# Fitting a minibinder to a Lachnospiraceae DUF551 protein

The binder covers a largely helical surface of a DUF551 domain-containing protein from Lachnospiraceae, where hydrophobic side chains lie among charged ones. All structures and outcomes here are computed, not measured.

Target: MQELEKILEEIDKEIAKERVICEDLEDTPGWRLYEKTMNRAKDIIRKHMNGGWIPCEKRMPDKEEYCGGDSRGIPWLKRLEIAYMTDTVEYIHGCYDGCKWFDKRYGKIENVIAWKIHEPYHPERRR

Starting binder, 68 residues: SLEELYEEVLEGGGGDEEDEEILEDVYEVILEDMQEVREEDDDEDDVEMFEKLLQRAFKIIVSLLFNN

In silico complex, binder last:
């Protein structure tokens, strides 16, 4: 297995090869489809390179990512993994409410730089 | 077919969980794009061309992830 950064570079090389072949077909549905699909694959690989972390600078969680509801429609906040900056990068589990990051025991969390959806372990997928 | 390629890779011994997770996510994306092609294009020859392009994309990614 190769490093994921090298794989991203190789994907770019494959896209460039196809672009040269399709130079006169730049706007064709076939070229647009191939490029779209390869770029989506690159996004998946980038997601795994960062361990699933999303910089706040890139985007904040949307409603479905930070909020759930029970069978009565009463909302509750999902627990997220949070990276924040003090002198170093520090990590904590907590919540986002659309305005601020916090944890019940710790309180408000300042200087949040990245977040991650906590996904449960799925052993069935390994089969 | 795309599904056959995916199943062959899984049977070939994906011992690395992260590589298999990446492959699964890529497979789902390519399936979505292939389904869209089948639903939106009336021309059977164009659909066949698009499916081959998507299969080629998948094969390239499998080769890069699994050194095949």
């Amino acid at each position: 297995m190769q490093e994921l950064e090298k794989i991203l570079e190789e994907i770019d090389k494959e896209i460039a090869k196809e672009r040269v072949i399709c130079e006169d077909l730049e706007d064709t549905p076939g070229w647009r489809l191939y490029e779209k699909t390869m770029n989506r694959a690159k996004d998946i690989i980038r997601k795994h390179m960062n361990g699933g972390w999303i910089p706040c600078e890139k985007r904040m969680p949307d409603k479905e990512e930070y909020c759930g509801g029970d069978s009565r429609g009463i909302p509750w906040l999902k627990r997220l993994e949070i990276a924040y900056m003090t002198d170093t990068v520090e990590y904590i589990h907590g919540c986002y409410d659309g305005c601020k990051w916090f944890d019940k025991r710790y309180g408000k969390i300042e200087n949040v730089i990245a977040w991650k959806i906590h996904e449960p372990y799925h052993p069935e997928r390994r089969r | 077919s795309l599904e056959e390629l995916y199943e062959e890779v899984l049977e070939g011994g994906g011992g690395d969980e992260e590589d298999e997770e990446i492959l699964e996510d890529v497979y789902e994306v390519i399936l979505e794009d292939m389904q869209e092609v089948r639903e939106e294009d009336d021309d059977e020859d164009d659909v066949e061309m698009f499916e081959k392009l998507l299969q080629r994309a998948f094969k390239i990614i499998v080769s890069l992830l699994f050194n095949n």

Mutations are always in the binder, and each trial is compared with the running best, initially the starting binder.

## Trial 1: Glu17 to Asp, Asp25 to Asn, Ile61 to Arg

Glu17 has no steady contact, Asp25 meets target Ile44 and His48, and Ile61 touches target Ala41. What effect on binding is expected?

Prediction: Greatly diminished binding. No reliable pose emerges. Burying arginine's charge may be costly, but no mutation is isolated.

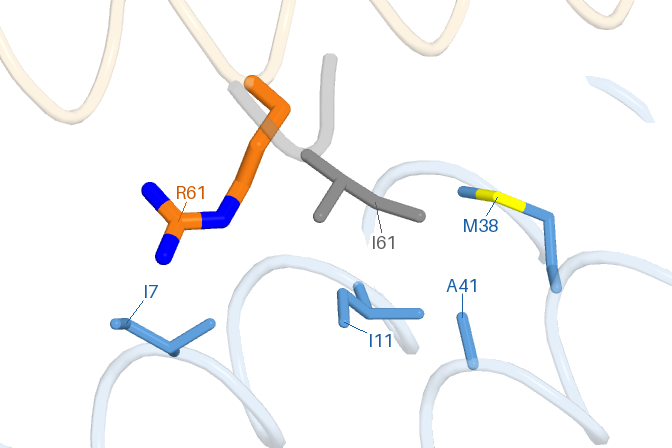
Ile61 to Arg, overlaid on the earlier pose near target Ile7, Ile11, Met38 and Ala41, with the old side chain gray, the new orange and target residues blue. Here and below, any dashes link polar atoms that lie close in one sampled model; only those that persist from model to model count as bonds in the text.

## Trial 2: Asp41 to Phe

Asp41, in a loop, has no steady partner. Does this mutation help, hurt or do neither?

Prediction: It hurts. Phe41 reaches target Pro29 and Gly30, but binder Phe50 loses target Pro29 and Leu33, suggesting that the rings compete.

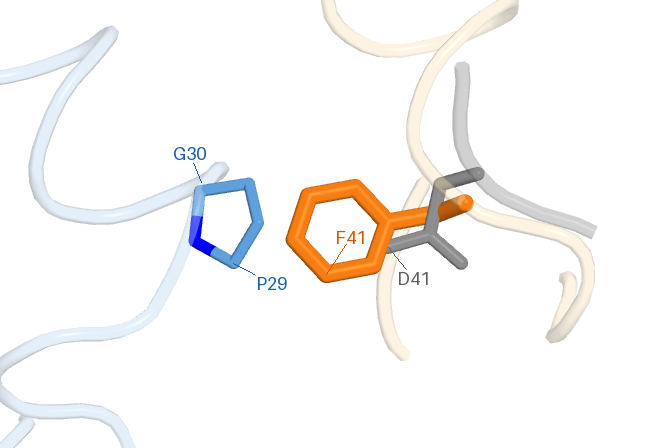
Asp41 to Phe beside target Pro29 and Gly30, with the old binder overlaid on the new pose.

## Trial 3: Glu18 to Asn

Binder Glu18, in helix 2, grazes target Leu4 and His48. Gain, loss or no change?

Prediction: Essentially no change. Asn18 only brushes His48, so little seems to be at stake.

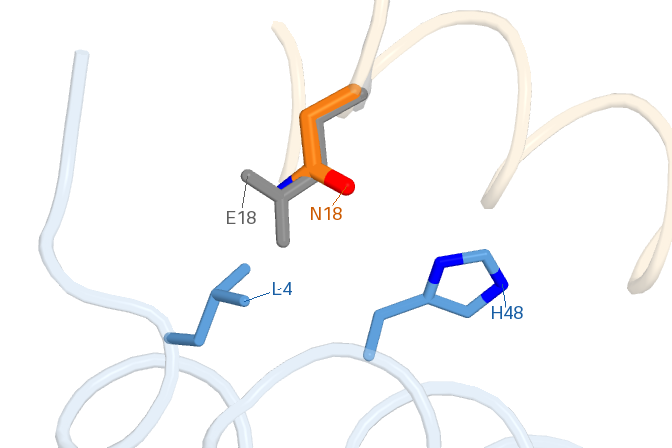
Glu18 to Asn near target Leu4 and His48.

## Trial 4: Leu64 to Ala

Leu64, in helix 3, rests against target Ile7 and Glu10. Should this mutation be avoided?

Prediction: No, it boosts binding. Ala64 touches target Ile7 and Ile11, and the backbone at 64 and 65 hydrogen-bonds to target Gln2. Less bulk may let the helix end settle closer. This becomes the running best.

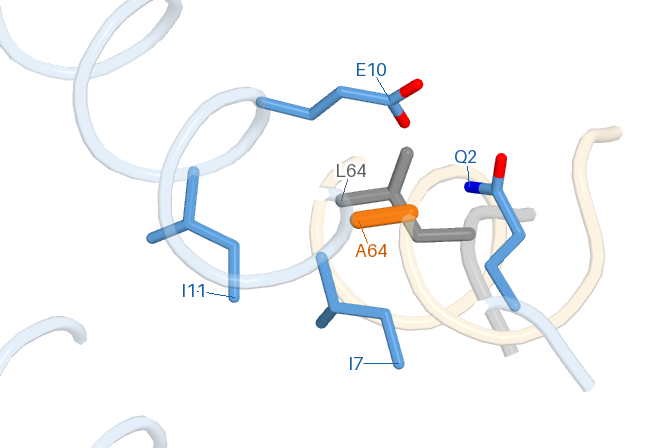
Leu64 to Ala among target Gln2, Ile7, Glu10 and Ile11.

## Trial 5: Asp25 to Glu, Met49 to Arg, Ile60 to Phe

Asp25 hydrogen-bonds to target His48, Met49 has no steady partner, and Ile60 touches target Glu14 and Met38. Does the modelled complex tighten or loosen?

Prediction: It tightens. The longer Glu25 adds a salt bridge to target Lys47, Arg49 pairs with target Asp27, and Phe60 covers target Glu10, Ile11 and Glu14. Any could contribute, and all are carried forward.

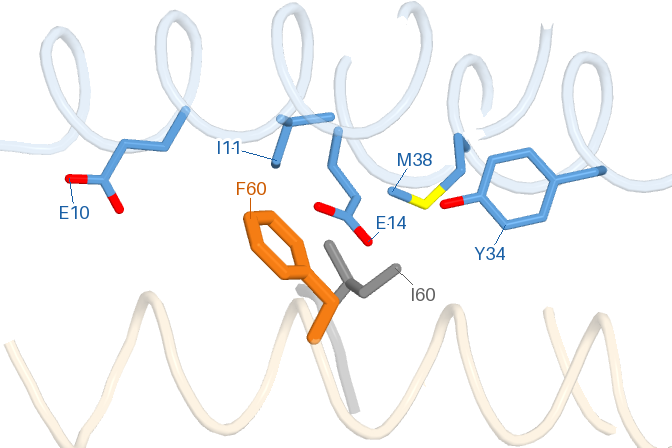
Ile60 to Phe among target Glu10, Ile11, Glu14, Tyr34 and Met38.

## Trial 6: Glu32 to Gln, Phe50 to Ile, Leu53 to Asn, Arg56 to His

Glu32 pairs with target Arg40, and Arg56 with target Glu18. Phe50 covers target Pro29, Gly30 and Leu33, while Leu53 touches target Glu18 and Gly30. How should binding respond?

Prediction: It falls sharply. Both salt bridges vanish, Ile50 keeps only Gly30, and Asn53 merely grazes target Tyr34. His56's hydrogen bond to target Glu14 apparently cannot compensate.

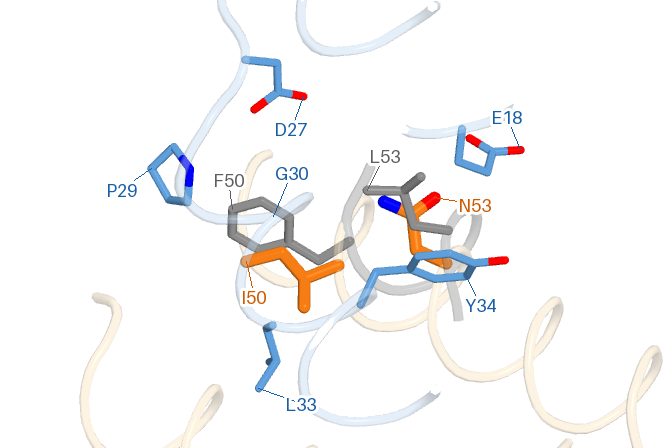
Phe50 to Ile and Leu53 to Asn near target Glu18, Pro29, Gly30, Leu33 and Tyr34.

## Trial 7: Val9 to Ala, Glu18 to Arg, Glu48 to Lys, Leu65 to Phe

Val9 and Glu48 lack steady contacts, binder Glu18 touches target His48, and Leu65 grazes target Leu4 and Ile7. Helpful, harmful or neutral?

Prediction: Helpful. Arg18 meets target Leu4, and Phe65 nestles against target Leu4, Ile7 and Ile45. Filling that hydrophobic patch is a plausible, though untested, explanation. All four mutations join the running best.

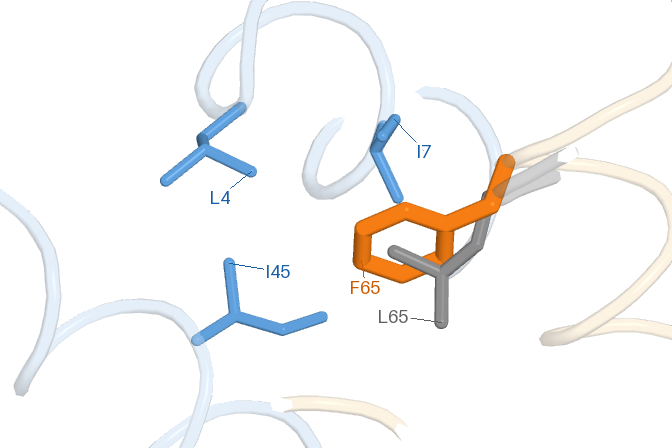
Leu65 to Phe beside target Leu4, Ile7 and Ile45.

## Trial 8: Glu32 to Ser, Ala57 to Met, Phe66 to Met, Asn67 to Leu

Glu32 pairs with target Arg40, Ala57 sits against target Tyr34 and Met38, Phe66 has no steady partner, and Asn67 brushes target Gln2. Gain, loss or no change?

Prediction: Loss. Met57 additionally reaches target Glu14 and Ile15, but the binder shifts, and salt bridges to target Asp27, Lys36 and Arg40 break. Position 57 may lack room.

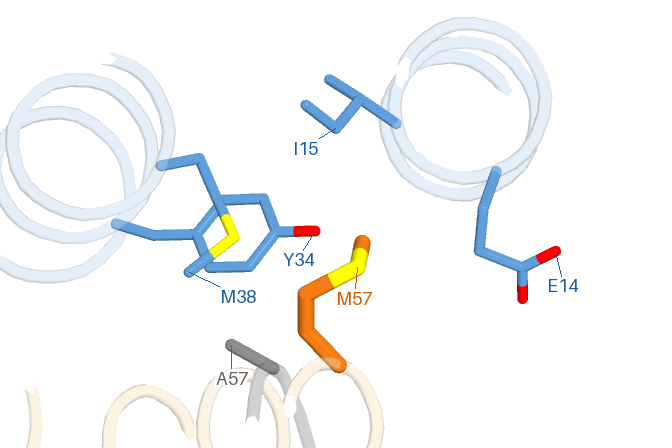
Ala57 to Met among target Glu14, Ile15, Tyr34 and Met38.

## Trial 9: Arg18 to Lys, Glu39 to Arg, Arg56 to Pro

Arg18 touches target Leu4, Glu39 has no steady contact, and Arg56 pairs with target Glu18. Should these mutations be avoided?

Prediction: Yes, binding drops steeply. Lys18 loses Leu4, and Pro56 forms no salt bridge. Proline, lacking a backbone amide hydrogen, may also distort helix 3.

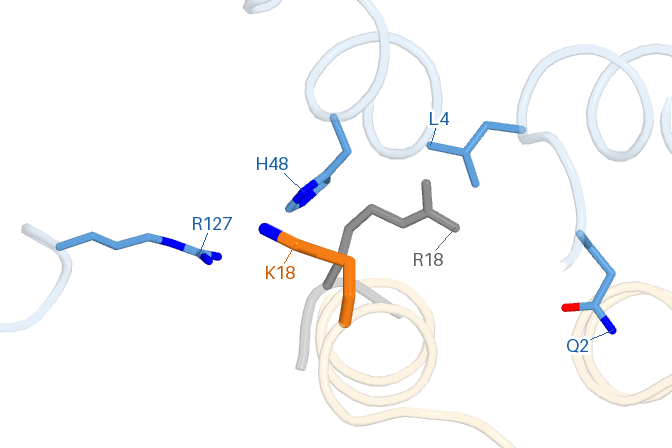
Arg18 to Lys near target Gln2, Leu4, His48 and Arg127.

## Trial 10: Glu21 to Gln, Ala57 to Leu, Ala64 to Ser, Phe66 to Trp

Glu21 grazes target His48, Ala57 meets target Tyr34 and Met38, Ala64 brushes target Gln2, Ile7 and Glu10, and Phe66 has no steady partner. Is the modelled complex tighter or looser?

Prediction: Much looser. Ser64 hydrogen-bonds to target Glu10 and Leu57 keeps alanine's partners, yet binder Arg49 and Asp33 each lose a salt bridge. Crowding at 57 is again a possibility.

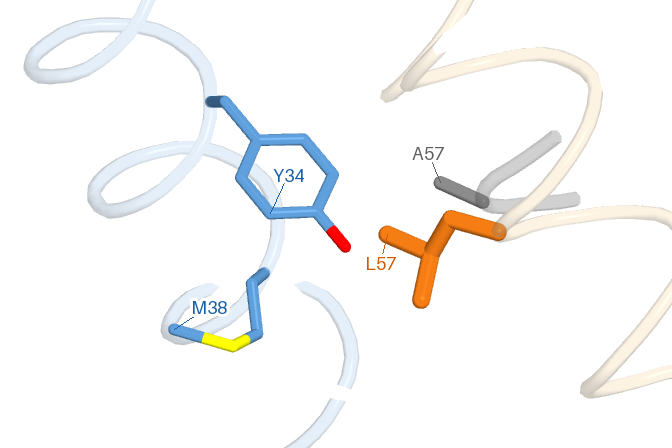
Ala57 to Leu against target Tyr34 and Met38.

## Trial 11: Ile30 to Val, Asp33 to Asn, Leu53 to Met, Phe65 to His

Ile30 and Asp33 meet target Thr37, and Asp33 also pairs with target Lys36 and Arg40. Leu53 touches target Glu18 and Gly30, while Phe65 covers target Leu4, Ile7 and Ile45. What is the expected effect?

Prediction: Much weaker binding. Met53 finds target Cys22, Trp31 and Tyr34, but Val30 recedes, Asn33 loses both salt bridges, and the more polar His65 keeps only Ile7. These losses probably add up.

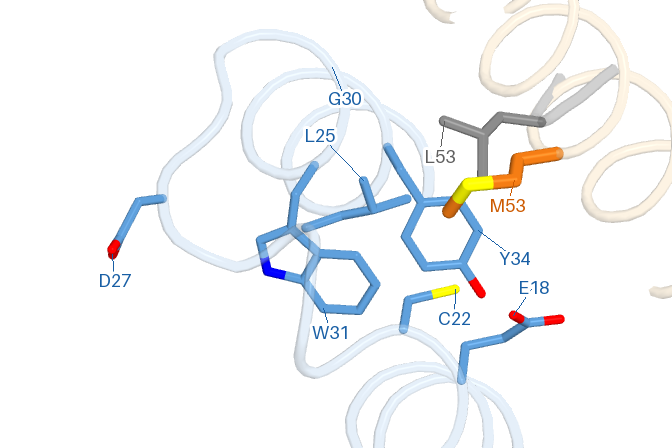
Leu53 to Met near target Glu18, Cys22, Gly30, Trp31 and Tyr34.

## Trial 12: Val26 to Ile

Val26, in helix 2, lies against target Ala41 and Ile44. Does this help or hurt?

Prediction: It is neutral. Ile26 also reaches target Ile45, but valine seems to fill the site adequately.

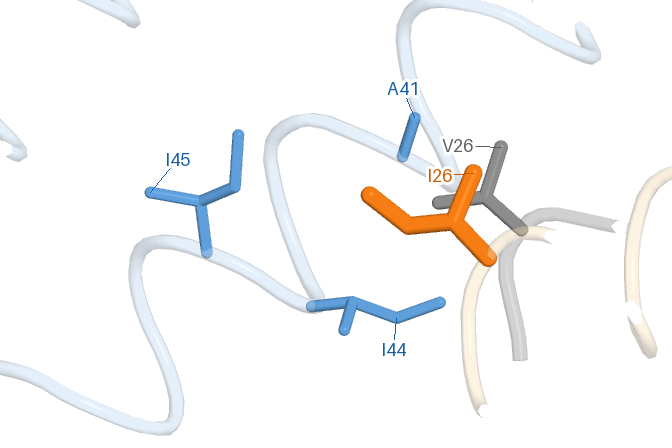
Val26 to Ile beside target Ala41, Ile44 and Ile45.

## Trial 13: Leu53 to Met

Leu53 touches target Glu18 and Gly30. Gain, loss or no change?

Prediction: No appreciable change. Met53 trades target Glu18 for Tyr34, so this mutation alone is unlikely to explain trial 11.

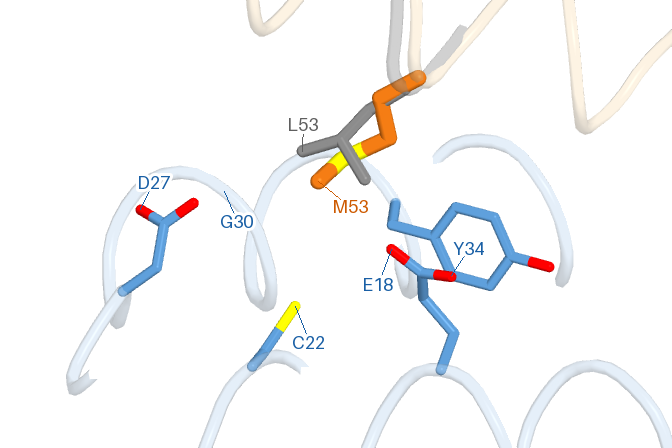
Leu53 to Met near target Glu18, Gly30 and Tyr34.

## Trial 14: Phe50 to Glu, Ala57 to Arg, Phe60 to His, Phe66 to His

Phe50 covers target Pro29, Gly30 and Leu33; Ala57, target Tyr34 and Met38; and Phe60, target Glu10, Ile11 and Glu14. Phe66 has no steady partner. Should this set be avoided?

Prediction: Yes, binding falls greatly. Glu50 loses its contacts, Arg57 lies along target Leu33, Tyr34 and Thr37, and His60 gives up Ile11 while hydrogen-bonding to Tyr34. Polar groups probably suit these hydrophobic sites poorly.

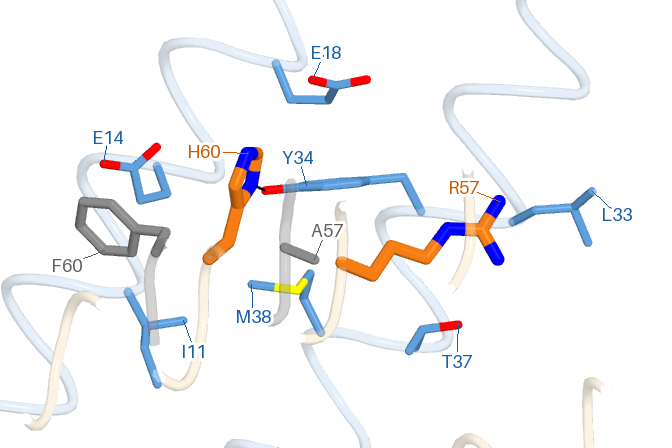
Phe60 to His and Ala57 to Arg near target Ile11, Glu14, Leu33, Tyr34 and Thr37.

## Trial 15: Val26 to Ile, Asp33 to Phe, Leu53 to Met

Val26 touches target Ala41 and Ile44, Leu53 touches target Glu18 and Gly30, and Asp33 bonds with target Lys36, Thr37 and Arg40. Does the modelled complex tighten or loosen?

Prediction: Neither. Phe33 lies against Lys36 and Thr37, without aspartate's salt bridges, and binder Glu32 also loses Arg40. Since the other mutations are individually neutral, ring packing may offset the lost charge pairs.

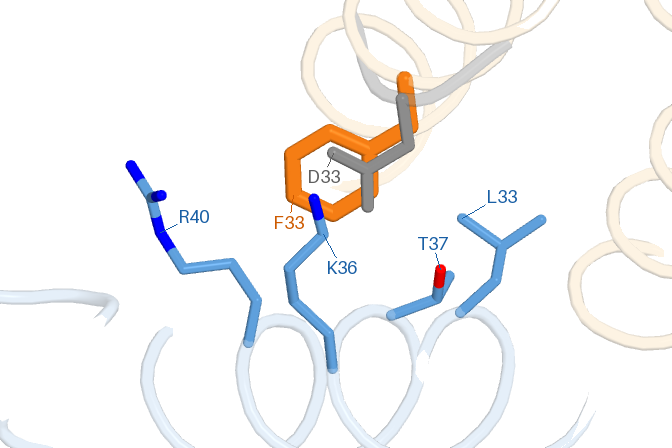
Asp33 to Phe beside target Leu33, Lys36, Thr37 and Arg40.

## Trial 16: Glu32 to Ser, Ala57 to Val, Phe60 to Arg

Glu32 pairs with target Arg40, Ala57 meets target Tyr34 and Met38, and Phe60 covers target Glu10, Ile11 and Glu14. How should binding respond?

Prediction: It diminishes greatly. Arg60 pairs with both glutamates but loses Ile11, Ser32 loses Arg40, and Val57 adds Glu14. The binder shifts, perhaps because position 57 is crowded.

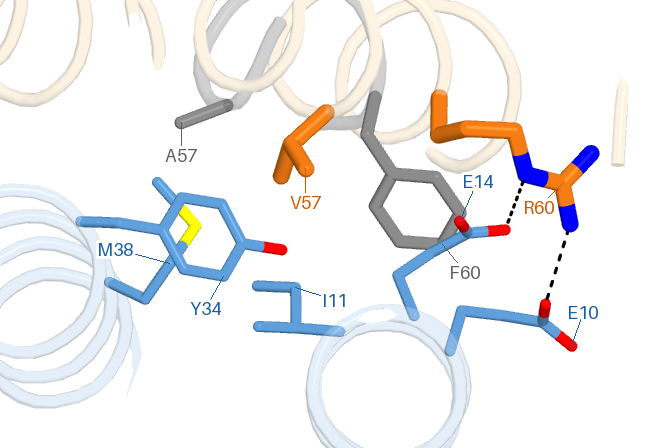
Phe60 to Arg and Ala57 to Val among target Glu10, Ile11, Glu14, Tyr34 and Met38.

## Trial 17: Glu21 to Met, Ile22 to Tyr, Phe60 to Val

Glu21 grazes target His48, Ile22 touches target Leu4 and His48, and Phe60 covers target Glu10, Ile11 and Glu14. Helpful, harmful or neutral?

Prediction: Harmful. Met21 and Tyr22 keep the same partners, but Val60 loses Glu10 and Ile11 while gaining target Met38, and binder Arg18 and Phe65 lose Leu4. Reduced hydrophobic coverage may be responsible.

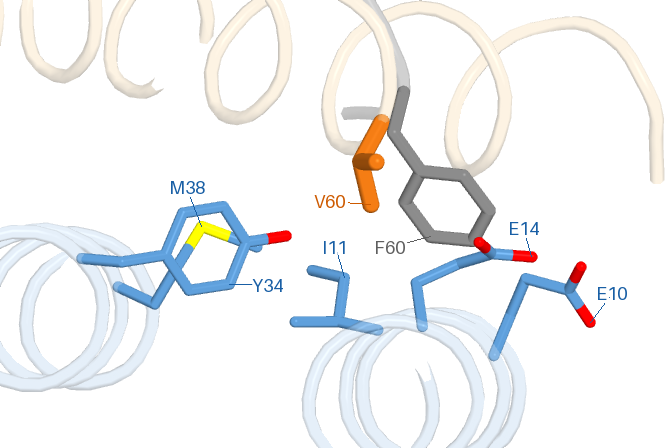
Phe60 to Val among target Glu10, Ile11, Glu14, Tyr34 and Met38.

## What this target wants

The best design comes from trial 7 and includes the mutations of trials 4 and 5. It is predicted to bind far better than the starting binder.

Final binder: SLEELYEEALEGGGGDERDEEILEEVYEVILEDMQEVREEDDDEDDVKRFEKLLQRAFKFIVSAFFNN

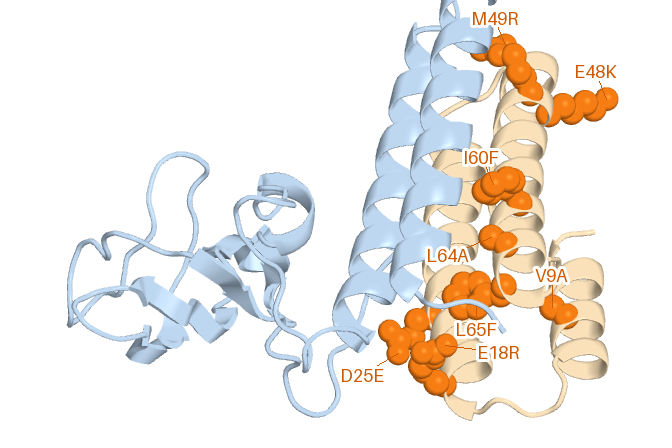
The final complex, with the target pale blue, the binder pale orange and side chains that differ from the start as orange spheres.

The predictions favor hydrophobic faces on binder helices 2 and 3. Ile22, Val26, Val29 and Ile30 follow the target from His48 to Thr37. Phe50 covers the target's Pro29 patch, Phe60 and Ile61 meet target Ile11, and Phe65 fills the patch at target Leu4, Ile7 and Ile45. Binder position 26 accepts valine or isoleucine, and 53 leucine or methionine.

Small side chains are favored at binder positions 57 and 64. Alanine beats leucine at 64, and every design with a larger residue at 57 fares worse, though always alongside other mutations.

At the rim, the favored design sets binder acids at 25, 32, 33 and 36 against the target's basic residues, and arginines at 49 and 56 against its acids, although phenylalanine is tolerated at 33. The predictions argue against phenylalanine at binder position 41 and, less directly, against proline in helix 3 or polar replacements at 50, 53, 60, 61 and 65.